The target was a bacterial toxin of the BrnT family, and the binder was a nanobody.

Target sequence: MTGLRGKRWYFFVWDDDNEFHLSEHGVRFWEAEEVFFNPYVITPNKKKHGPNRYRIDGKTNGGRRLRLIFEDLGSSTARIITGWDL

Starting nanobody: QVQLVESGGGLVQPGGSLRLSCAASGSISNILIVGWYRQAPGEQRESVASMFSNGSTDYADSVKGRFTISRDNAKNTVALQMNSLKPEDTAVYYCHAIVRRGREYVEYWGQGTQVTVSS

Here is the predicted structure of the unmutated complex.
Amino acid sequence: MTGLRGKRWYFFVWDDDNEFHLSEHGVRFWEAEEVFFNPYVITPNKKKHGPNRYRIDGKTNGGRRLRLIFEDLGSSTARIITGWDL
Amino acid sequence: QVQLVESGGGLVQPGGSLRLSCAASGSISNILIVGWYRQAPGEQRESVASMFSNGSTDYADSVKGRFTISRDNAKNTVALQMNSLKPEDTAVYYCHAIVRRGREYVEYWGQGTQVTVSS
């Protein structure tokens, strides 16, 4: 884990595309955000989604286990691209 | 407005211990993450230890087994017990909190406390 230790994301970019992709898996935007504020594991996701994209595995406040793919935009900002139940 | 205040820094010999404390100067609710960061001269600020609202903790590999984050519910403070200190732990240590305020996430930083580990 090469440079993400201790990095946190507090701002999220939402548009119709990423909300739609999440909704296709029954994931609401606020559920996706919650994953970043509960214990999580991040791994690089280089092959499928390009640079600056990562997998985050964690739980919503309700205990739902999710995997999200997000893009790190810098300045504590993330764009969550898609996600699904684990 | 809320202000985080650190205490407990100082000069200590290698192998020694220090206990840092962080208190809020105002009312804070809905804390999502609270923790400690550190920054040595010429380096980027790095996370040392974090505590989530459910009590789970996360530590930098370089401090695992030596540092312990804890919360004192009676005093509403957060502490970092630092044992087996090494010269590499020399840095300014900052208290950090992320809270939810309405629909927003708000970040608070302390002003920092110096920890120096030297013979």
């Amino acid at each position: 884990m090469t440079g993400l230790r201790g990095k946190r994301w507090y701002f999220f970019v939402w548009d119709d595309d990423n909300e739609f992709h999440l909704s296709e898996h029954g994931v609401r935007f606020w559920e996706a955000e919650e994953v970043f504020f509960n214990p999580y594991v991040i791994t690089p996701n280089k092959k499928k989604h390009g640079p600056n994209r990562y997998r985050i595995d964690g739980k919503t406040n309700g205990g739902r286990r999710l995997r999200l793919i997000f893009e790190d935009l810098g300045s504590s900002t993330a764009r969550i691209i898609t996600g699904w139940d684990l | 407005q809320v202000q985080l205040v650190e205490s407990g820094g100082g000069l200590v010999q290698p192998g020694g211990s220090l206990r840092l404390s962080c208190a809020a100067s105002g009312s804070i609710s809905n804390i999502l993450i609270v923790g400690w960061y550190r920054q040595a001269p010429g380096e980027q600020r790095e996370s040392v230890a974090s505590m989530f609202s459910n009590g789970s903790t996360d530590y930098a590999d370089s401090v695992k087994g030596r540092f312990t984050i804890s919360r004192d519910n009676a005093k509403n403070t957060v502490a970092l017990q630092m044992n087996s200190l090494k010269p590499e732990d020399t840095a300014v240590y900052y208290c950090h909190a992320i809270v939810r305020r309405g629909r927003e996430y708000v970040e608070y930083w302390g002003q920092g406390t110096q920890v120096t580990v030297s013979s």

The site combined the toxin's helical residues, including Glu33 and Phe37, with strand and loop residues such as Arg8, Tyr10, Phe11 and Pro39. All structures and binding outcomes here were computed, and none was measured. Numbering is sequential along each chain, and each nanobody mutant was built on the baseline, the best design up to that point, and compared with it.

## Positions 52 and 54

F52V/N54I was predicted to destabilize the complex severely. In CDR2, Phe52 had rested against the target's Phe37, Asn38 and Pro39, while Asn54 only grazed Pro39. The mutant could not be placed reliably. Losing the aromatic ring is a plausible cause, although Ile54 may have contributed.

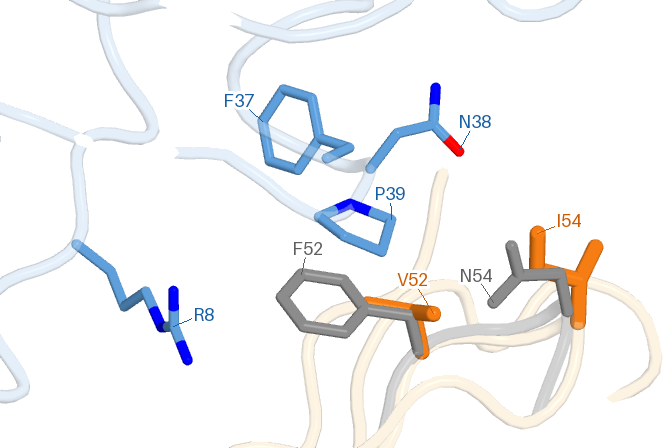
F52V/N54I is overlaid on the earlier pose near Phe37, Asn38 and Pro39, with old side chains gray, new ones orange and target residues blue. Dashes in these pictures mark polar contacts in a single prediction; only those that persist from model to model count as bonds in the text.

## Position 54

N54L was expected to enhance affinity and became the baseline. Leucine traded a faint contact with the target's Pro39 for equally light ones with Asn38 and Asn61. In the framework, Gln44 gained a hydrogen bond to the target's Arg5, while Ser47 left its Gly6. These small shifts do not clearly explain the gain.

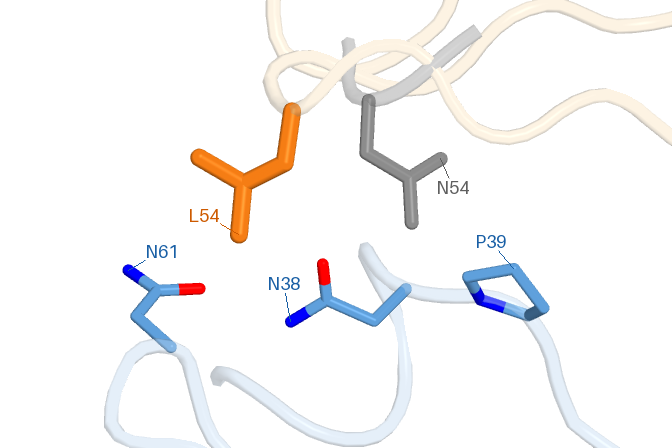
N54L is shown beside the target's Asn38, Pro39 and Asn61.

## Positions 56, 99 and 105

The calculation favored S56N/V99L/Y105N, and all three were carried forward. In CDR3, Tyr105 had lain against the target's Tyr10, Phe12 and Phe37 and hydrogen-bonded to Glu33. The smaller Asn105 kept that bond and added one to the Tyr10 backbone. Asn56 still met the target's Pro39, and position 99 still had no lasting contact.

The pose also shifted. The binder's Ile33 and Tyr37 left the target's Arg8 and Gly6 for Tyr10, Gln44 released Arg5, and the binder's Asp58 formed a salt bridge with Arg8. This reseating may explain the gain, but no single substitution can take the credit.

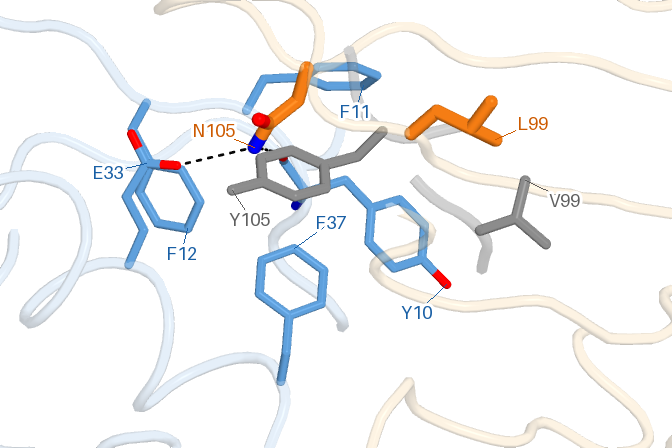
Y105N and V99L are shown with the target's Tyr10, Phe11, Phe12, Glu33 and Phe37.

## Position 50

S50N left predicted binding essentially unchanged and was not kept. Serine in CDR2 now only brushed the target's Arg8, and asparagine brushed Tyr10 as well, without forming a hydrogen bond.

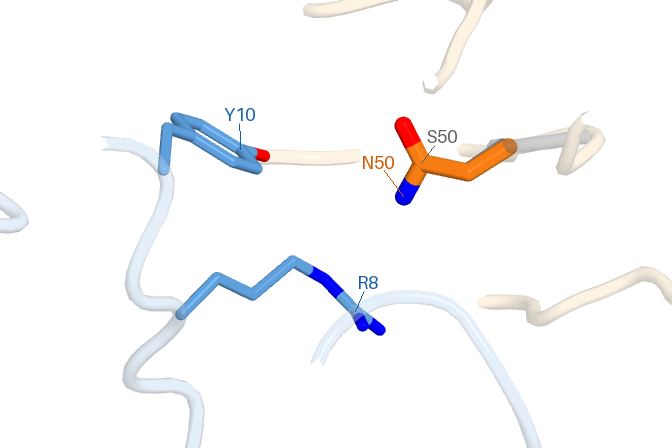
S50N is shown near the target's Arg8 and Tyr10.

## Position 54 again

The predicted effect of L54H was negative. Leu54 by now sat against the target's Asn61, and histidine kept that contact and added a hydrogen bond. However, the binder's Asn105 lost its bond to the target's Glu33, which may have outweighed the local gain.

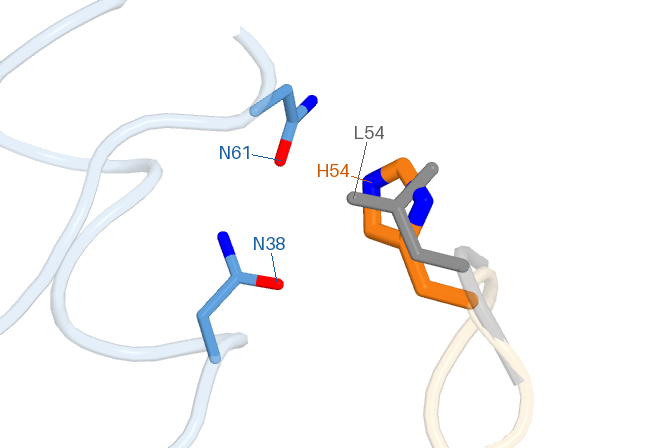
L54H is shown with the target's Asn38 and Asn61.

## Positions 33 and 98

I33V/I98V was predicted to stabilize the complex, giving a new baseline. Both valines stayed against the target's Tyr10, while position 33 in CDR1 gave up Phe37 and position 98 in CDR3 gave up Phe11. Reduced contact does not itself explain a gain, but the shorter side chains may have let Tyr10 settle more comfortably.

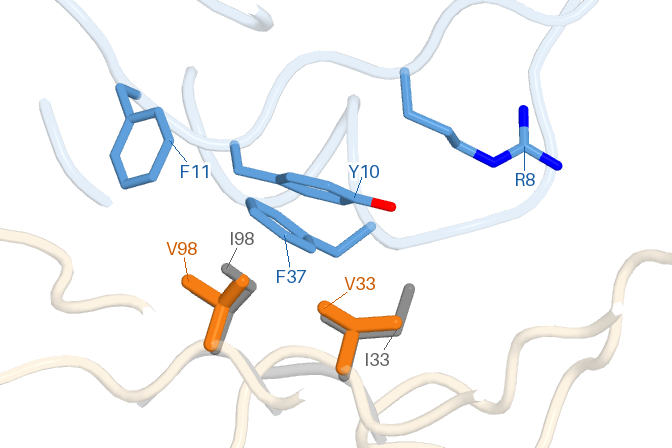
I33V/I98V is shown with the target's Arg8, Tyr10, Phe11 and Phe37.

## Positions 53, 58 and 100

S53R/D58N/R100N was strongly disfavored by the calculation. Asn58 reduced the salt bridge with the target's Arg8 to a hydrogen bond. Asn100 abandoned the bridge Arg100 had made with the target's Glu33, and Asn105 lost its bond there too. Arg53, like serine, hardly reached the target's Asn61, so the broken charge pairs were the likelier cause.

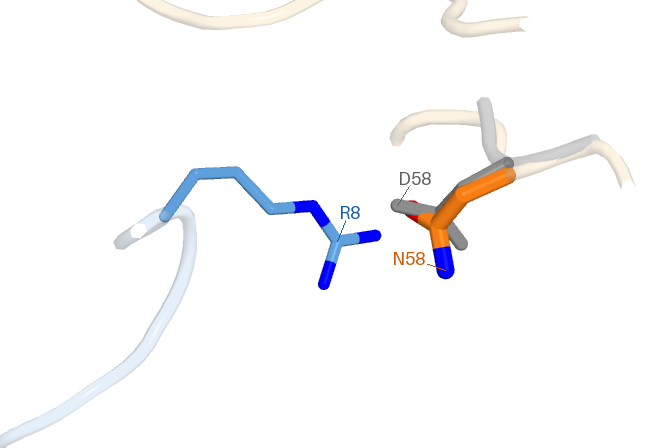
D58N is shown beside the target's Arg8.

## Position 100

R100H was expected to reduce affinity. Histidine, shorter and mostly neutral, made no persistent contact in place of the salt bridge to the target's Glu33. The binder's Asn105 again let go of Glu33, suggesting that Arg100 helped hold this part of CDR3 in position.

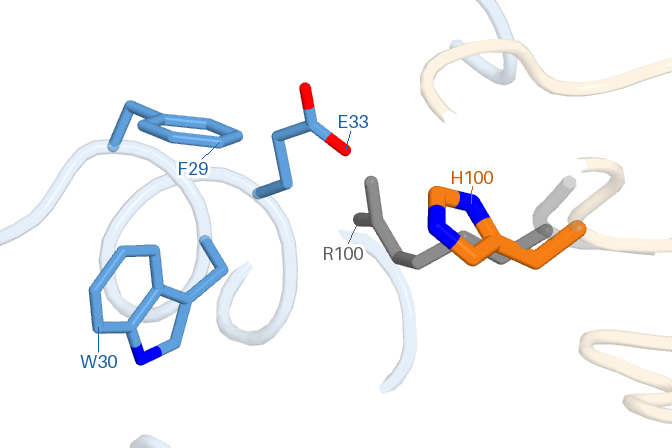
R100H is shown with the target's Phe29, Trp30 and Glu33.

## Position 103

R103K was predicted to be harmless but no real improvement, so arginine stayed. Lysine preserved the salt bridge to the target's Glu19 and the contact with Phe29, and also reached Trp14. Either long, positive side chain apparently suited this CDR3 position.

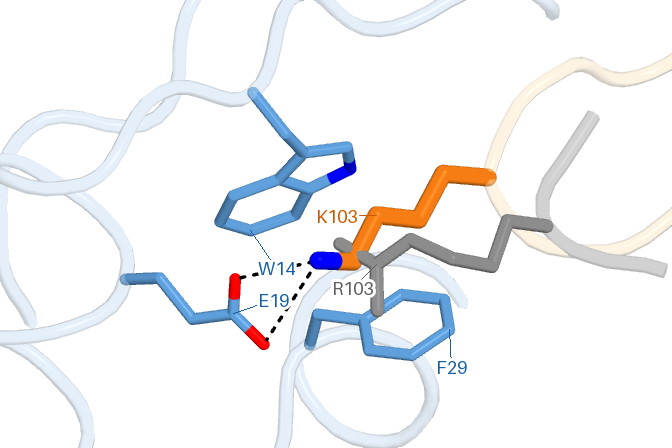
R103K is shown with the target's Trp14, Glu19 and Phe29.

## Positions 56 and 100

N56D/R100S was predicted to be harmful. Asp56 met the target's Pro39 as asparagine had, but Ser100 could not replace the salt bridge to Glu33. Asn105 lost its Glu33 bond, and Asp58 packed less closely on the target's Arg8. The resemblance to R100H implicates position 100, without clearing Asp56.

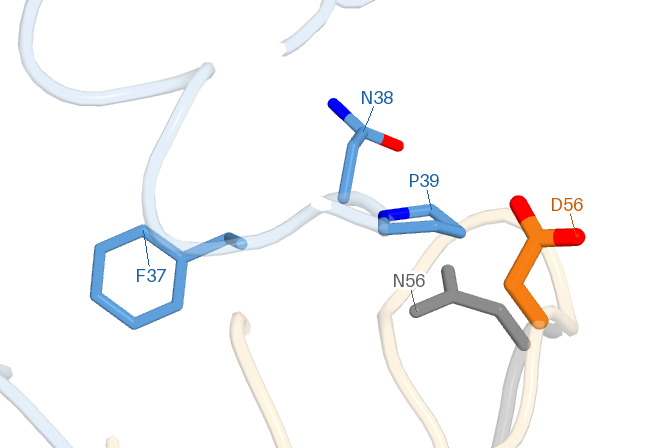
N56D is shown with the target's Phe37, Asn38 and Pro39.

## Position 58

For D58G, the predicted effect was negative. Aspartate had both lain against the target's Arg8 and paired with its charge, whereas glycine scarcely touched it. Made alone, this substitution supports the value of the acidic side chain, though glycine may also loosen the backbone.

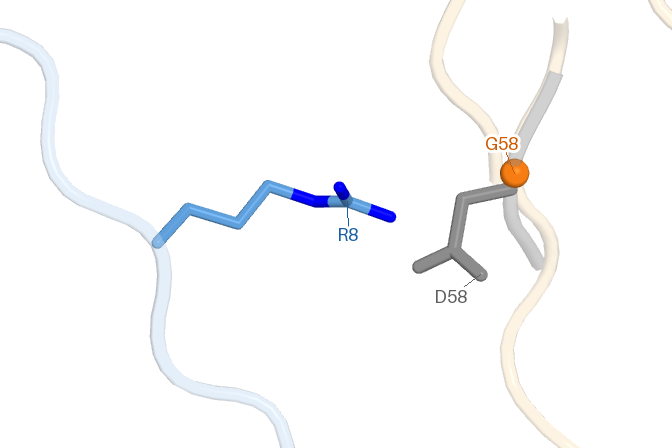
D58G is shown beside the target's Arg8.

## Positions 32 and 52

L32M/F52R was predicted to destabilize the complex. Met32 in CDR1 kept leucine's contact with the target's Phe37. Phe52 had spanned the target's Arg8 and Phe37, but arginine retained only Phe37, and Asp58 lost its packing on Arg8. A positive charge so near Arg8 may have been repelled.

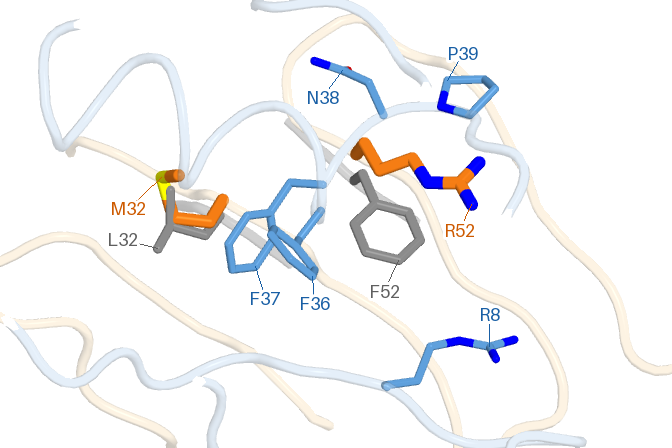
F52R and L32M are shown with the target's Arg8, Phe36, Phe37 and Pro39.

## Positions 54 and 105

L54M/N105Y was expected to reduce affinity sharply. Leu54 had contacted the target's Asn61, and Asn105 had touched Phe11 while bonding to Glu33 and the Tyr10 backbone. No dependable pose emerged for the mutant. Tyrosine, accommodated at the start, may no longer have fitted the shifted interface, though methionine's share is unknown.

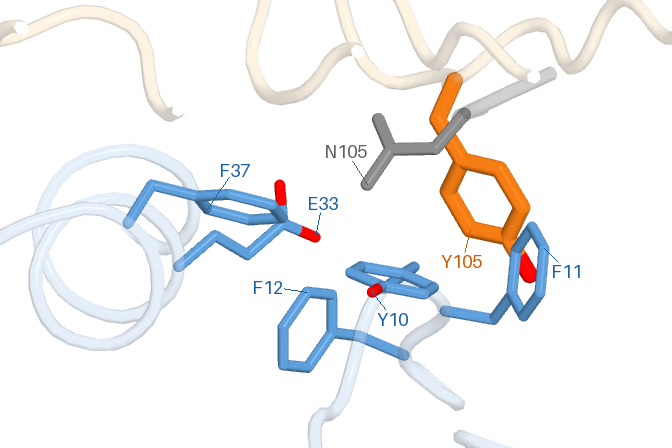
N105Y is shown with the target's Tyr10, Phe11, Phe12, Glu33 and Phe37.

## Positions 32 and 52 again

The calculation heavily disfavored L32F/F52W. Both larger rings still met the target's Phe37, but Trp52 lacked phenylalanine's contact with Arg8, and Asp58 again lost its packing there. The added bulk gained no new partner and may have crowded this surface.

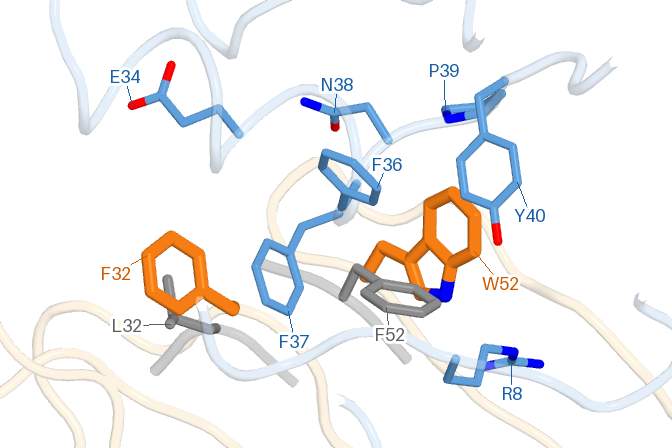
F52W and L32F are shown with the target's Arg8, Phe36, Phe37, Asn38 and Pro39.

## Position 32

L32Y was predicted to be harmful. Tyrosine kept leucine's contact with the target's Phe37 and hydrogen-bonded to Glu33, but Arg100 lost its salt bridge to that glutamate and lay against the target's Trp30. Asn56 and Asp58 also lost packing on the target's Pro39 and Arg8. The tyrosine seems to have displaced a more valuable partner of Glu33.

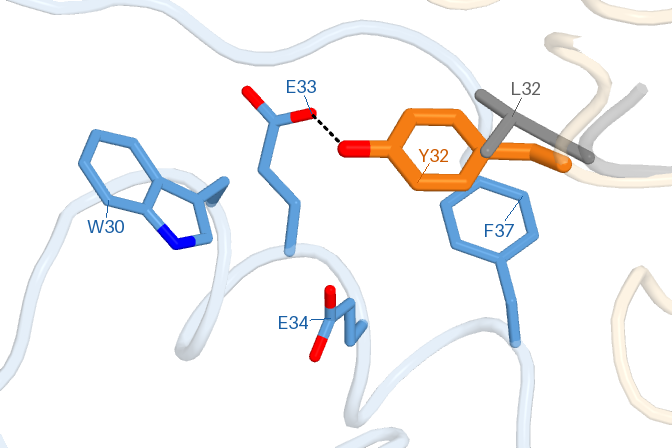
L32Y is shown with the target's Trp30, Glu33, Glu34 and Phe37.

## Positions 54, 99 and 106

L54N/L99I/V106T had a large negative predicted effect. Asn54 exchanged leucine's packing on the target's Asn61 for a hydrogen bond to Asn38, and Asp58 packed less closely on Arg8. In CDR3, Ile99 remained out of steady contact and Thr106 just reached the target's Phe11. Undoing N54L probably contributed, but the contacts hardly explain so large a drop.

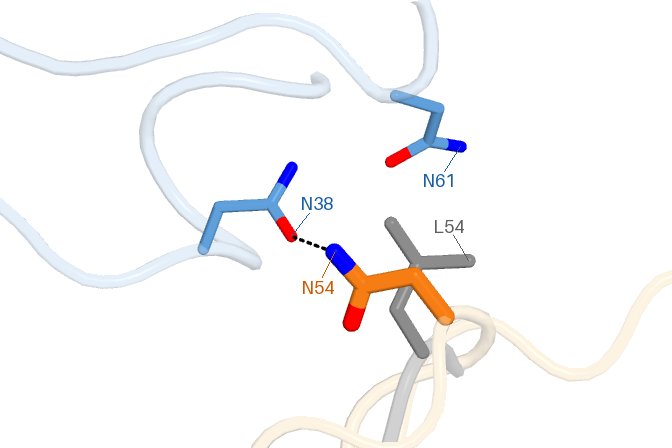
L54N is shown with the target's Asn38 and Asn61.

## Positions 53 and 54

S53R/L54A was expected to weaken binding. Arg53 lost serine's marginal contact with the target's Asn61, and Ala54 gave up leucine's firmer one, merely grazing Asn38. Alanine was probably too short to cover this loop residue.

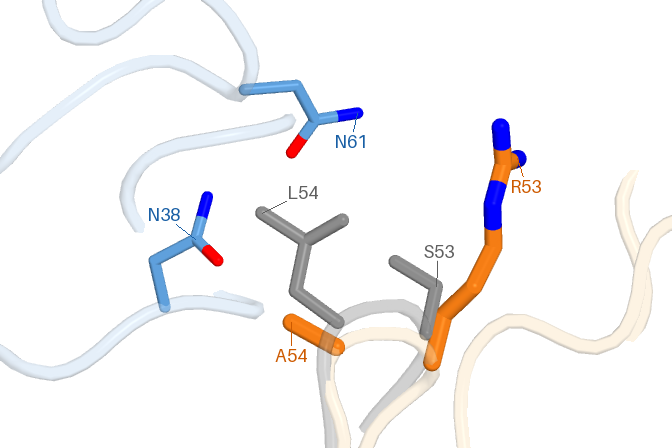
L54A and S53R are shown with the target's Asn38 and Asn61.

## Positions 54, 98 and 106

The calculation disfavored L54A/V98I/V106L. Ala54 again left the target's Asn61, Ile98 regained Phe11 alongside Tyr10, and position 106 still made no stable contact. The binder's Tyr37 and Asn105 lost their hydrogen bonds to the target's Tyr10 and Glu33, respectively. Crowding by isoleucine is possible, but its effect cannot be separated from the other substitutions.

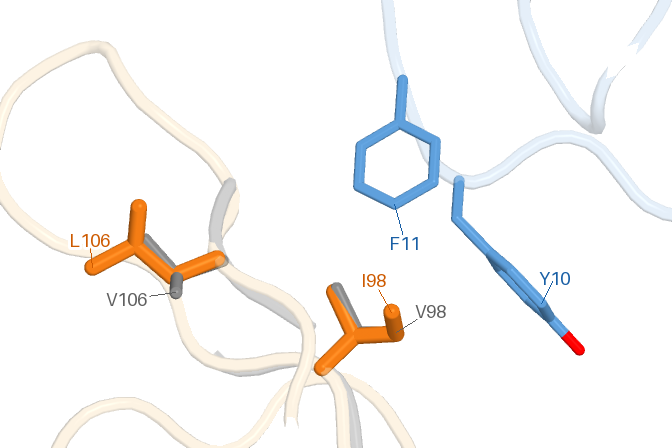
V98I and V106L are shown with the target's Tyr10 and Phe11.

## The final design

The best design carried I33V/N54L/S56N/I98V/V99L/Y105N. It had a confidently modelled interface and was predicted to bind far better than the starting nanobody.

Final nanobody: QVQLVESGGGLVQPGGSLRLSCAASGSISNILVVGWYRQAPGEQRESVASMFSLGNTDYADSVKGRFTISRDNAKNTVALQMNSLKPEDTAVYYCHAVLRRGRENVEYWGQGTQVTVSS

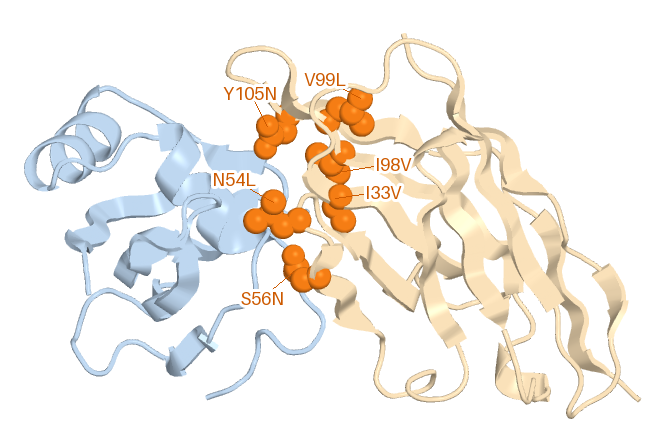
The final complex is shown with the target pale blue, the binder pale orange and the side chains that differ from the start as orange spheres.

## What this target wants

The predictions favor complementary charges: the binder's Asp58 against the target's Arg8, Arg100 against Glu33, and arginine or lysine at 103 against Glu19. Around the target's Tyr10, they favor compact valines at 33 and 98, supported by the binder's Tyr37 and His96, with Asn105 linking the Tyr10 backbone to Glu33. The valines and Asn105 arrived in combined mutants, so their individual contributions remain uncertain. Moderately sized hydrophobic side chains suited the rest, with Leu32 and Phe52 on the target's Phe37 and Leu54 on Asn61.

The predictions argue against removing the charges at 58 or 100, placing aromatic rings at 32, or replacing Phe52 or Leu54, although Phe52 was never changed alone. An added hydrogen bond, as with His54 or Tyr32, did not pay when an existing interaction with the target's Glu33 was lost.